Mutations in a nanobody designed against a Paracoccaceae carrier domain-containing protein

Target sequence: MTTADEIEARILDLLSAKVKSETAVTRETNIVADTGLDSVSVMDFVLELEDEFDINIPLDRIAEVKTVADLAKAVQDLGKTS

Starting nanobody sequence: QVQLQESGGGLVQAGGSLRLSCAASGQLDEINYMGWFRQAPGKEREFVALIDGETGYPYYADSVQGRFTISRDNAETTVYLQMNSLKPEDTAVYYCAARDSPGSPSKRRRMYWGQGTQVTVSS

The target site combined a nonpolar surface (Val40, Met43, Leu47, Leu59, Ile62, Ala63), an acidic patch (Glu50, Asp51, Asp54) and a loop running from Ile55 to Pro58. The binder's framework, CDR1 and CDR2 covered much of the nonpolar surface, while CDR3 faced the acids. All structures, gains, losses and neutral effects described here were computed, not measured. Numbering is sequential along each chain, not by an antibody scheme. Each mutant was built on and compared with the best design so far, called the reference.

(1) For the binder carrying Y57F and R108K, predicted association was on par with the reference. In CDR2, Tyr57 had packed on target Asp60, and Phe57 also reached Leu59 and Ala63. In CDR3, Lys108 lost the arginine's salt bridge to target Asp51, and binder Asn32 lost its hydrogen bond to target Asn56. Neither mutation was kept.

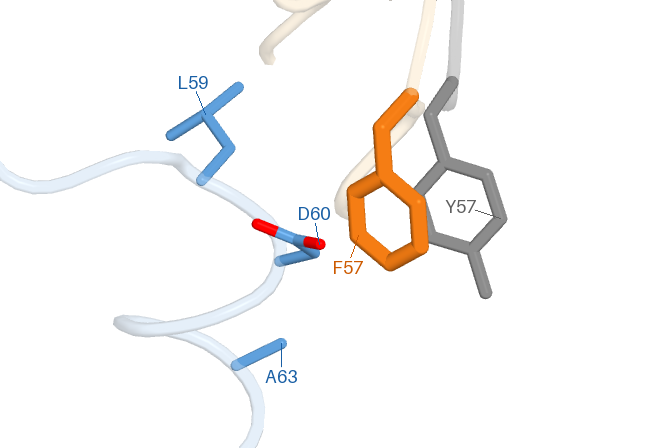
Y57F beside target Leu59, Asp60 and Ala63, with the old side chain gray, the new one orange and target residues blue. In every panel, a dashed line is a polar contact in that particular model; the text goes by what most predictions agree on, which may be fewer bonds.

(2) Once R99G and R109K were introduced in CDR3, the nanobody became a far weaker predicted binder. Arg99 had packed on target Leu47, paired with Glu50 and hydrogen-bonded to Asn56. Arg109 had formed salt bridges with target Asp51 and Asp54 and hydrogen bonds to the nearby backbone. The mutant had no reliable pose, so the two effects could not be separated.

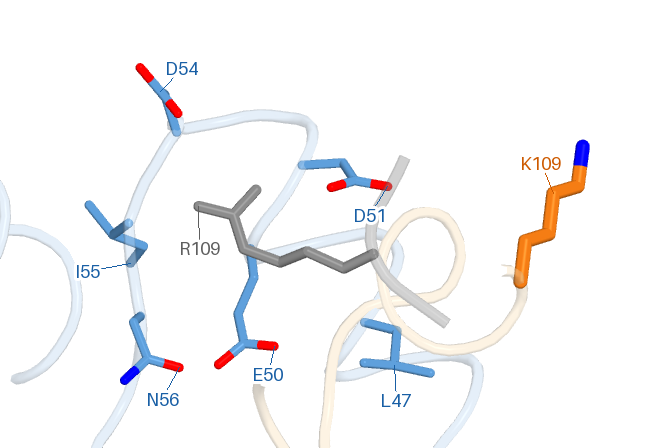
R109K laid onto the reference pose, with target Leu47, Glu50, Asp51, Asp54, Ile55 and Asn56.

(3) In silico, D52Y lowered affinity for the target. Asp52 of CDR2 had rested against target Leu59. Tyrosine might seem a better partner for leucine, but the mutant could not be placed with confidence, suggesting a need for a small or polar residue here.

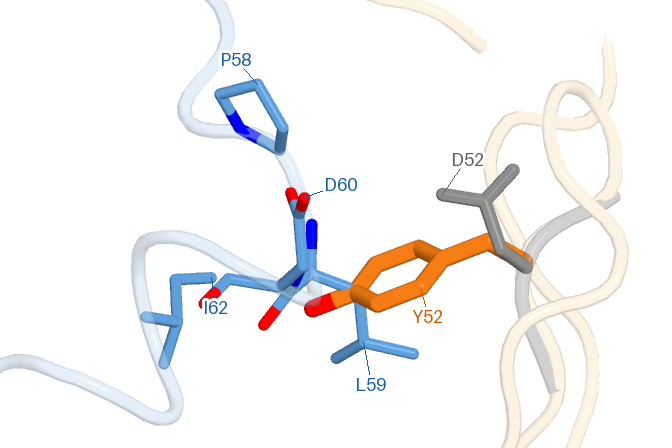
D52Y laid onto the reference pose, with target Pro58, Leu59, Asp60 and Ile62.

(4) With I51S and R109E, association was predicted to be disfavored. Ile51 of CDR2 had only grazed target Leu59, whereas Arg109 had been central to binding the acidic patch. Placing a negative charge there was a plausible cause, although the pose was uncertain and the serine may have contributed.

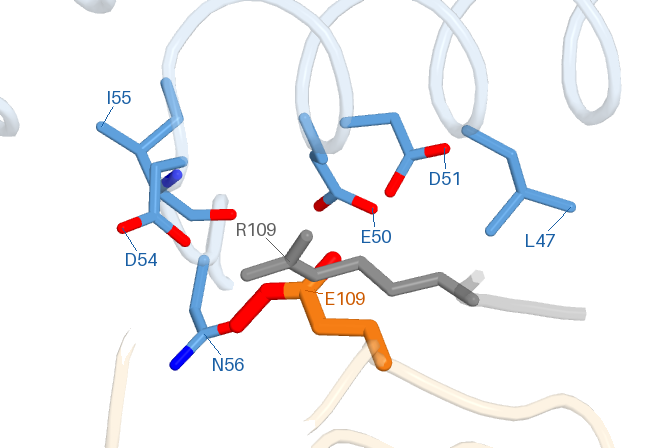
R109E with target Leu47, Glu50, Asp51, Asp54, Ile55 and Asn56.

(5) D52L together with R99T made the nanobody a much weaker binder in the model. No dependable pose emerged. Threonine lacks the reach and charge with which Arg99 had engaged target Glu50, but binder Asp52 was lost at the same time.

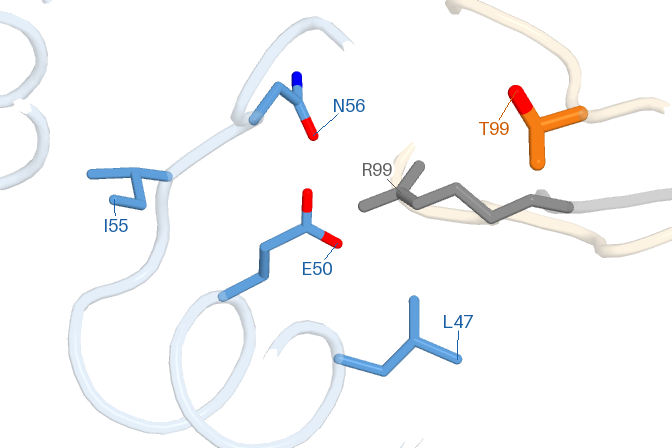
R99T with target Leu47, Glu50, Ile55 and Asn56.

(6) Y33E and R110Y were computed to reduce affinity. Tyr33 of CDR1 had packed on target Met43 and Leu59, while Arg110 of CDR3 had hardly met Leu47. Glutamate would be expected to suit that nonpolar surface poorly, but the mutant's placement was too uncertain to confirm this.

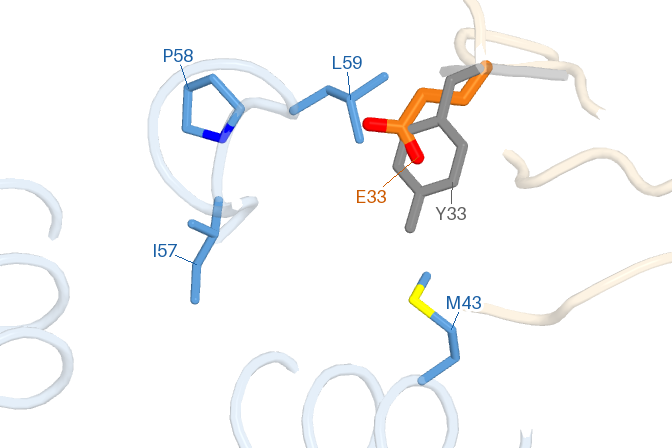
Y33E laid onto the reference pose, with target Met43, Ile57, Pro58 and Leu59.

(7) For the binder carrying D52F, predicted association was strongly disfavored, and no pose was well defined. Both aromatic replacements of Asp52 had now lost ground on their own, so proximity to target Leu59 apparently did not make this a hydrophobic position.

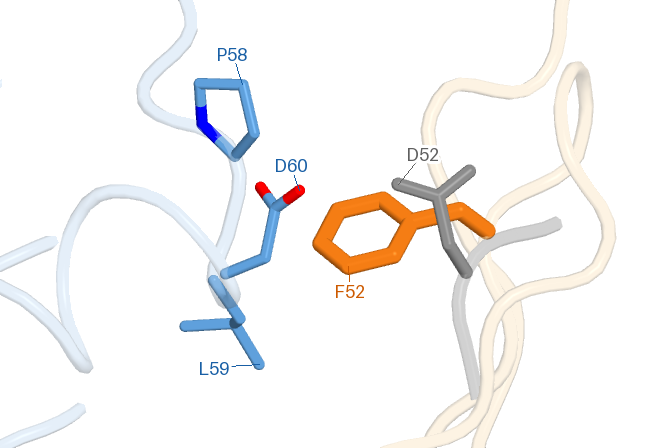
D52F with target Pro58, Leu59 and Asp60.

(8) Once L50R was introduced, the modelled binding became weaker. Leu50 of CDR2 had made a nonpolar contact with target Leu59. The mutant's pose was unresolved, but a long, charged side chain was probably hard to accommodate there.

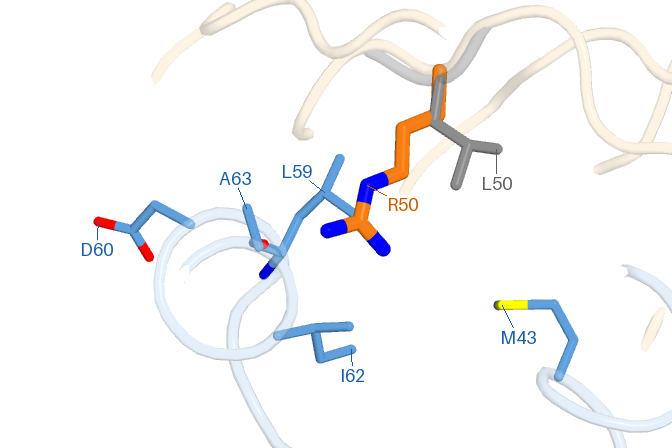
L50R laid onto the reference pose, with target Met43, Leu59, Asp60, Ile62 and Ala63.

(9) In silico, Y33F with R110N lowered affinity. Phenylalanine retained the ring that had packed on target Met43 and Leu59, yet no reliable pose was found. The earlier contacts did not explain the loss, which could have come from either mutation.

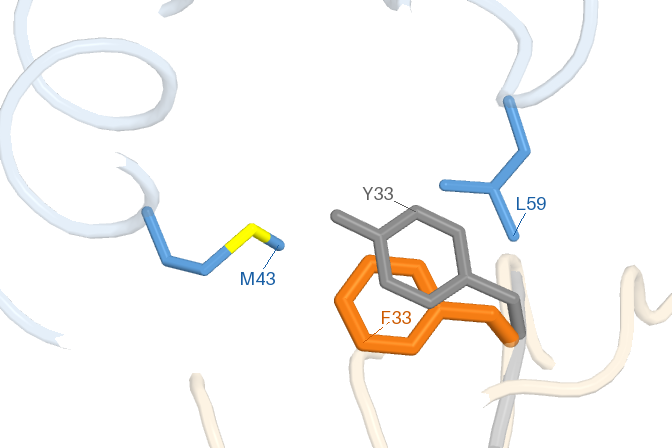
Y33F with target Met43 and Leu59.

(10) With R110H, predicted association matched the reference. Histidine, like arginine, only brushed target Leu47, consistent with a peripheral position. Binder Asn32 and Tyr57 lost their respective contacts with target Asn56 and Asp60 at no evident cost. The starting design remained the reference.

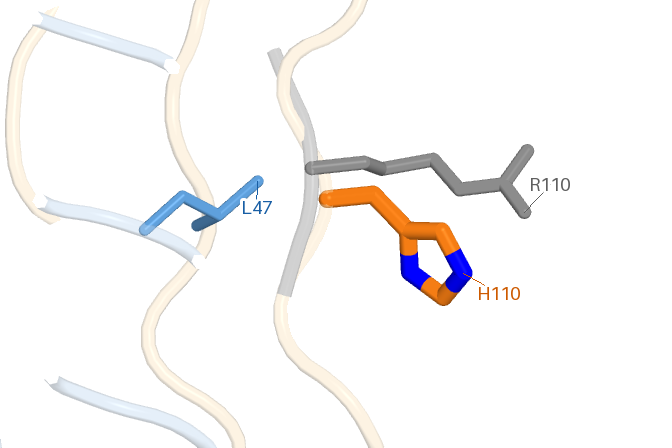
R110H with target Leu47.

(11) Y33Q and D52V together yielded a weaker predicted binder, with no trustworthy pose. Both original residues had contacted target Leu59. The result fitted the other losses involving these positions but did not distinguish between them.

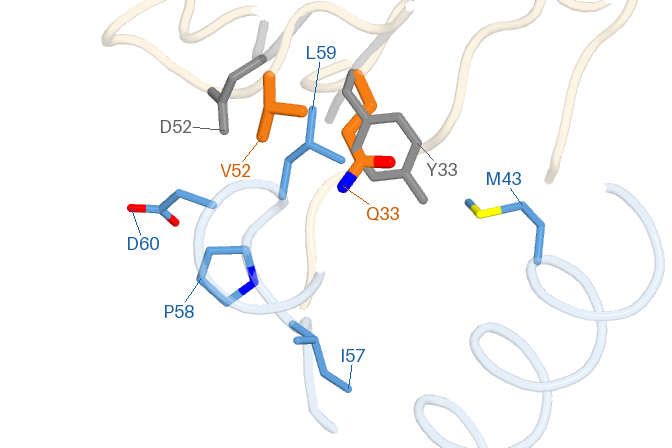
Y33Q and D52V laid onto the reference pose, with target Met43, Ile57, Pro58, Leu59 and Asp60.

(12) Y59W was computed to raise affinity. Tyr59 of CDR2 had touched only target Ala63, whereas the larger indole also covered target Leu59 and Ile62, probably burying more nonpolar surface. Binder Tyr33 and Tyr57 gained packing on target Ile62 and Ala63, respectively, and binder Asp52 hydrogen-bonded to the backbone of target Leu59. Despite losing the hydrogen bond from binder Asn32, this mutant became the reference.

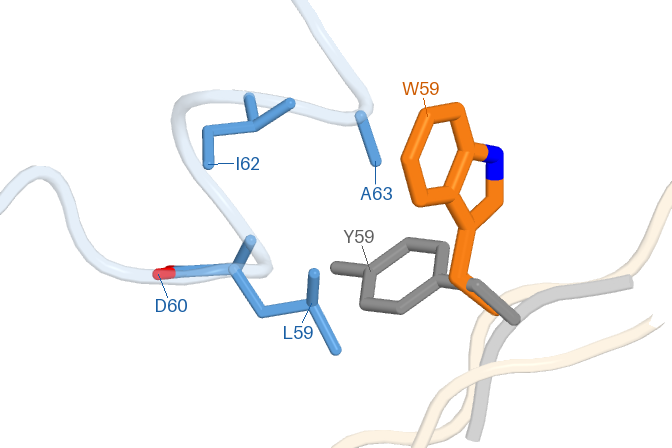
Y59W with target Leu59, Asp60, Ile62 and Ala63.

(13) For the binder carrying Y57W and K107S, predicted association was favored over the reference. Trp57 packed on the same target residues as the tyrosine (Leu59, Asp60 and Ala63), and position 107 in CDR3 made no stable contact before or after. Binder Met111 gained packing on target Met43, while binder Tyr33 lost target Ile62 and binder Arg109 lost its bond to the target Glu50 backbone. The larger ring may have fitted better, but the contacts did not settle the cause. Both mutations were carried forward.

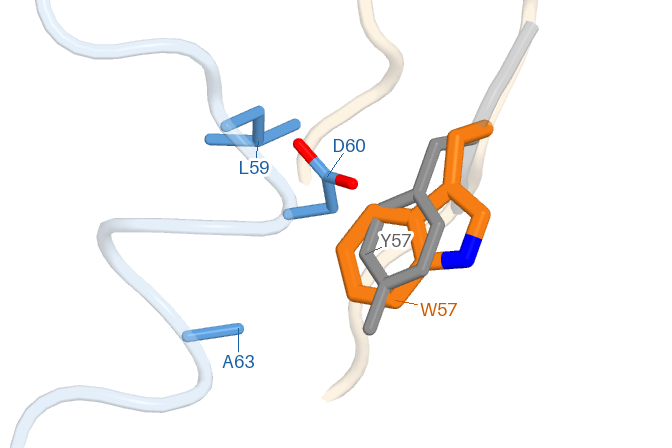
Y57W with target Leu59, Asp60 and Ala63.

(14) Once N32Y and D100R were introduced, the nanobody became a tighter predicted binder. Asn32 of CDR1 had scarcely reached target Ile57, whereas Tyr32 packed along Asn56, Ile57 and Pro58 and hydrogen-bonded to the Asn56 backbone. Binder Tyr33 regained target Ile62, and at target Asn56, packing by binder Pro102 replaced a hydrogen bond from Ser101. Position 100 in CDR3 made no lasting contact in either form, although a positive charge could have complemented the acidic target. Neither mutation was tested alone, and both entered the reference.

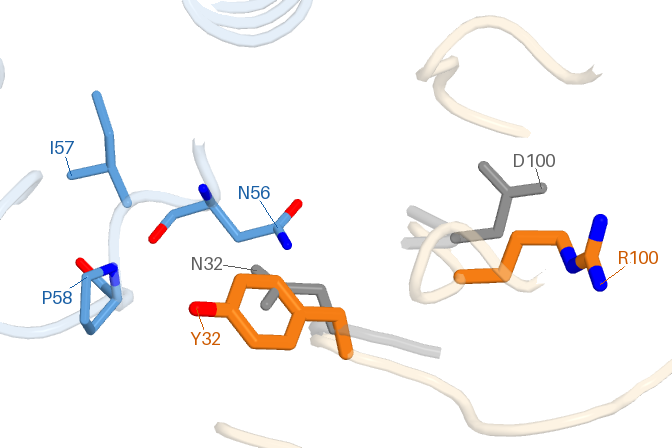
N32Y and D100R with target Asn56, Ile57 and Pro58.

(15) In silico, R108K with R109K sharply lowered affinity. Lys108 barely reached target Asp51, and Lys109 kept none of the arginine's salt bridges or hydrogen bonds. The binder shifted, with its Tyr33 leaving target Met43 and Ile62 to hydrogen-bond with Glu50. Positive charge alone thus appeared insufficient for this pair of positions.

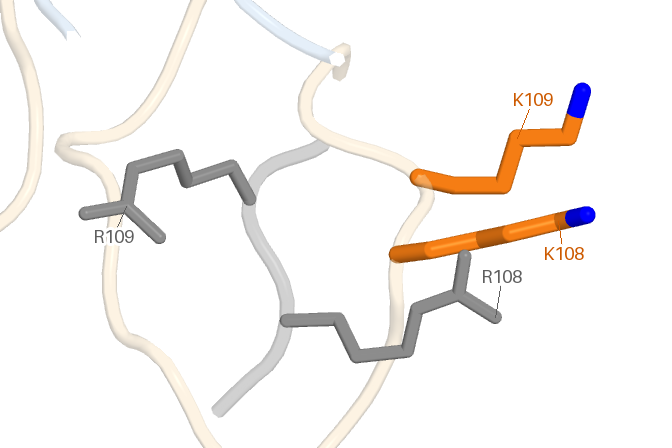
R108K and R109K, with the reference binder laid onto the mutant's pose and no target residues drawn.

(16) With R108K alone, predicted association was on par with the reference, and the mutation was not kept. The salt bridge to target Asp51 again gave way to a marginal contact and so seemed dispensable. This pointed to R109K as the main cause of the preceding loss, probably because lysine cannot reproduce the branched hydrogen bonding of a guanidinium group.

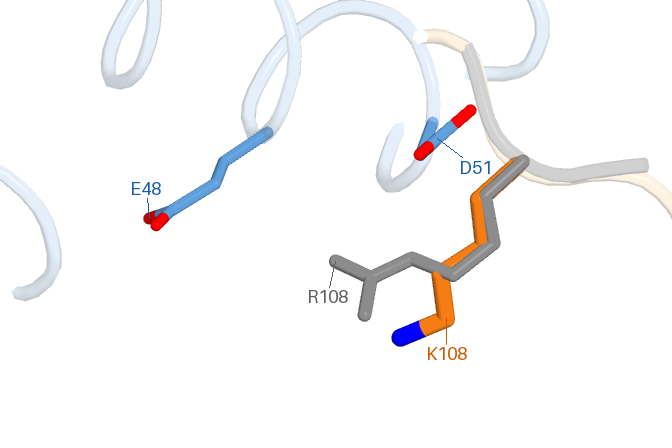
R108K with target Glu48 and Asp51.

(17) W59Y combined with R99Y gave a far weaker binder in the model. Tyr59 retained only target Ala63, undoing the earlier gain in packing. Tyr99 lay on target Met43 and Leu47 but lost the arginine's bonds to Glu50 and Asn56. Binder Tyr32 also gave up its backbone bond to target Asn56 and its packing on Ile57 and Pro58. New hydrogen bonds from binder Tyr32, Tyr33 and Arg109 evidently did not compensate.

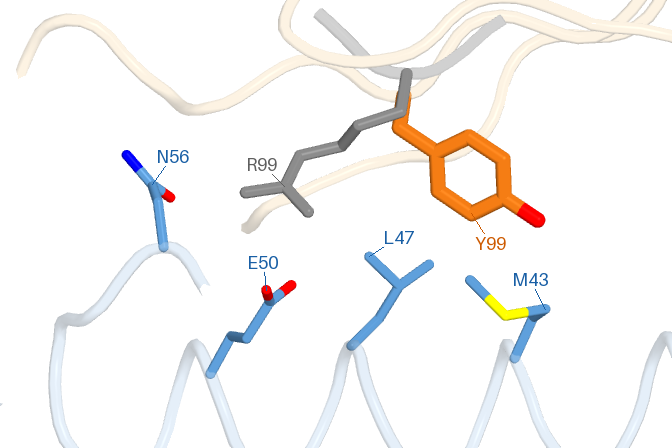
R99Y with target Met43, Leu47, Glu50 and Asn56.

The best design overall was mutant 14, which carried N32Y, Y57W, Y59W, D100R and K107S. It was predicted to bind far better than the starting nanobody, with moderate confidence in the modelled interface.

Final nanobody sequence: QVQLQESGGGLVQAGGSLRLSCAASGQLDEIYYMGWFRQAPGKEREFVALIDGETGWPWYADSVQGRFTISRDNAETTVYLQMNSLKPEDTAVYYCAARRSPGSPSSRRRMYWGQGTQVTVSS

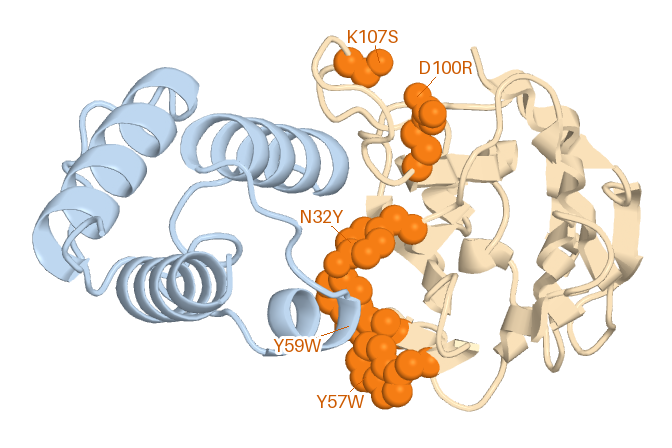
The final complex, with the target pale blue, the binder pale orange and side chains that differ from the start as orange spheres.

The predictions favored large aromatic side chains over the target's Leu59, Ile62 and Ala63 patch and its adjoining loop. The clearest case was binder Trp59, while Trp57 and Tyr32 each arrived with a second mutation. Binder Tyr33 and Leu50 completed this packing, and framework Phe37, Arg45, Phe47 and Trp113 met the target around Ser39, Val40 and Met43, although those framework positions were never varied.

At the acidic patch, the predictions favored arginine at binder position 109 and probably at 99, since every mutant that replaced either lost ground. Binder positions 108 and 110 tolerated lysine and histidine, respectively. The changes to avoid were lysine or glutamate at binder position 109, aromatic residues in place of Asp52, arginine in place of Leu50 and, less certainly, any replacement of Tyr33.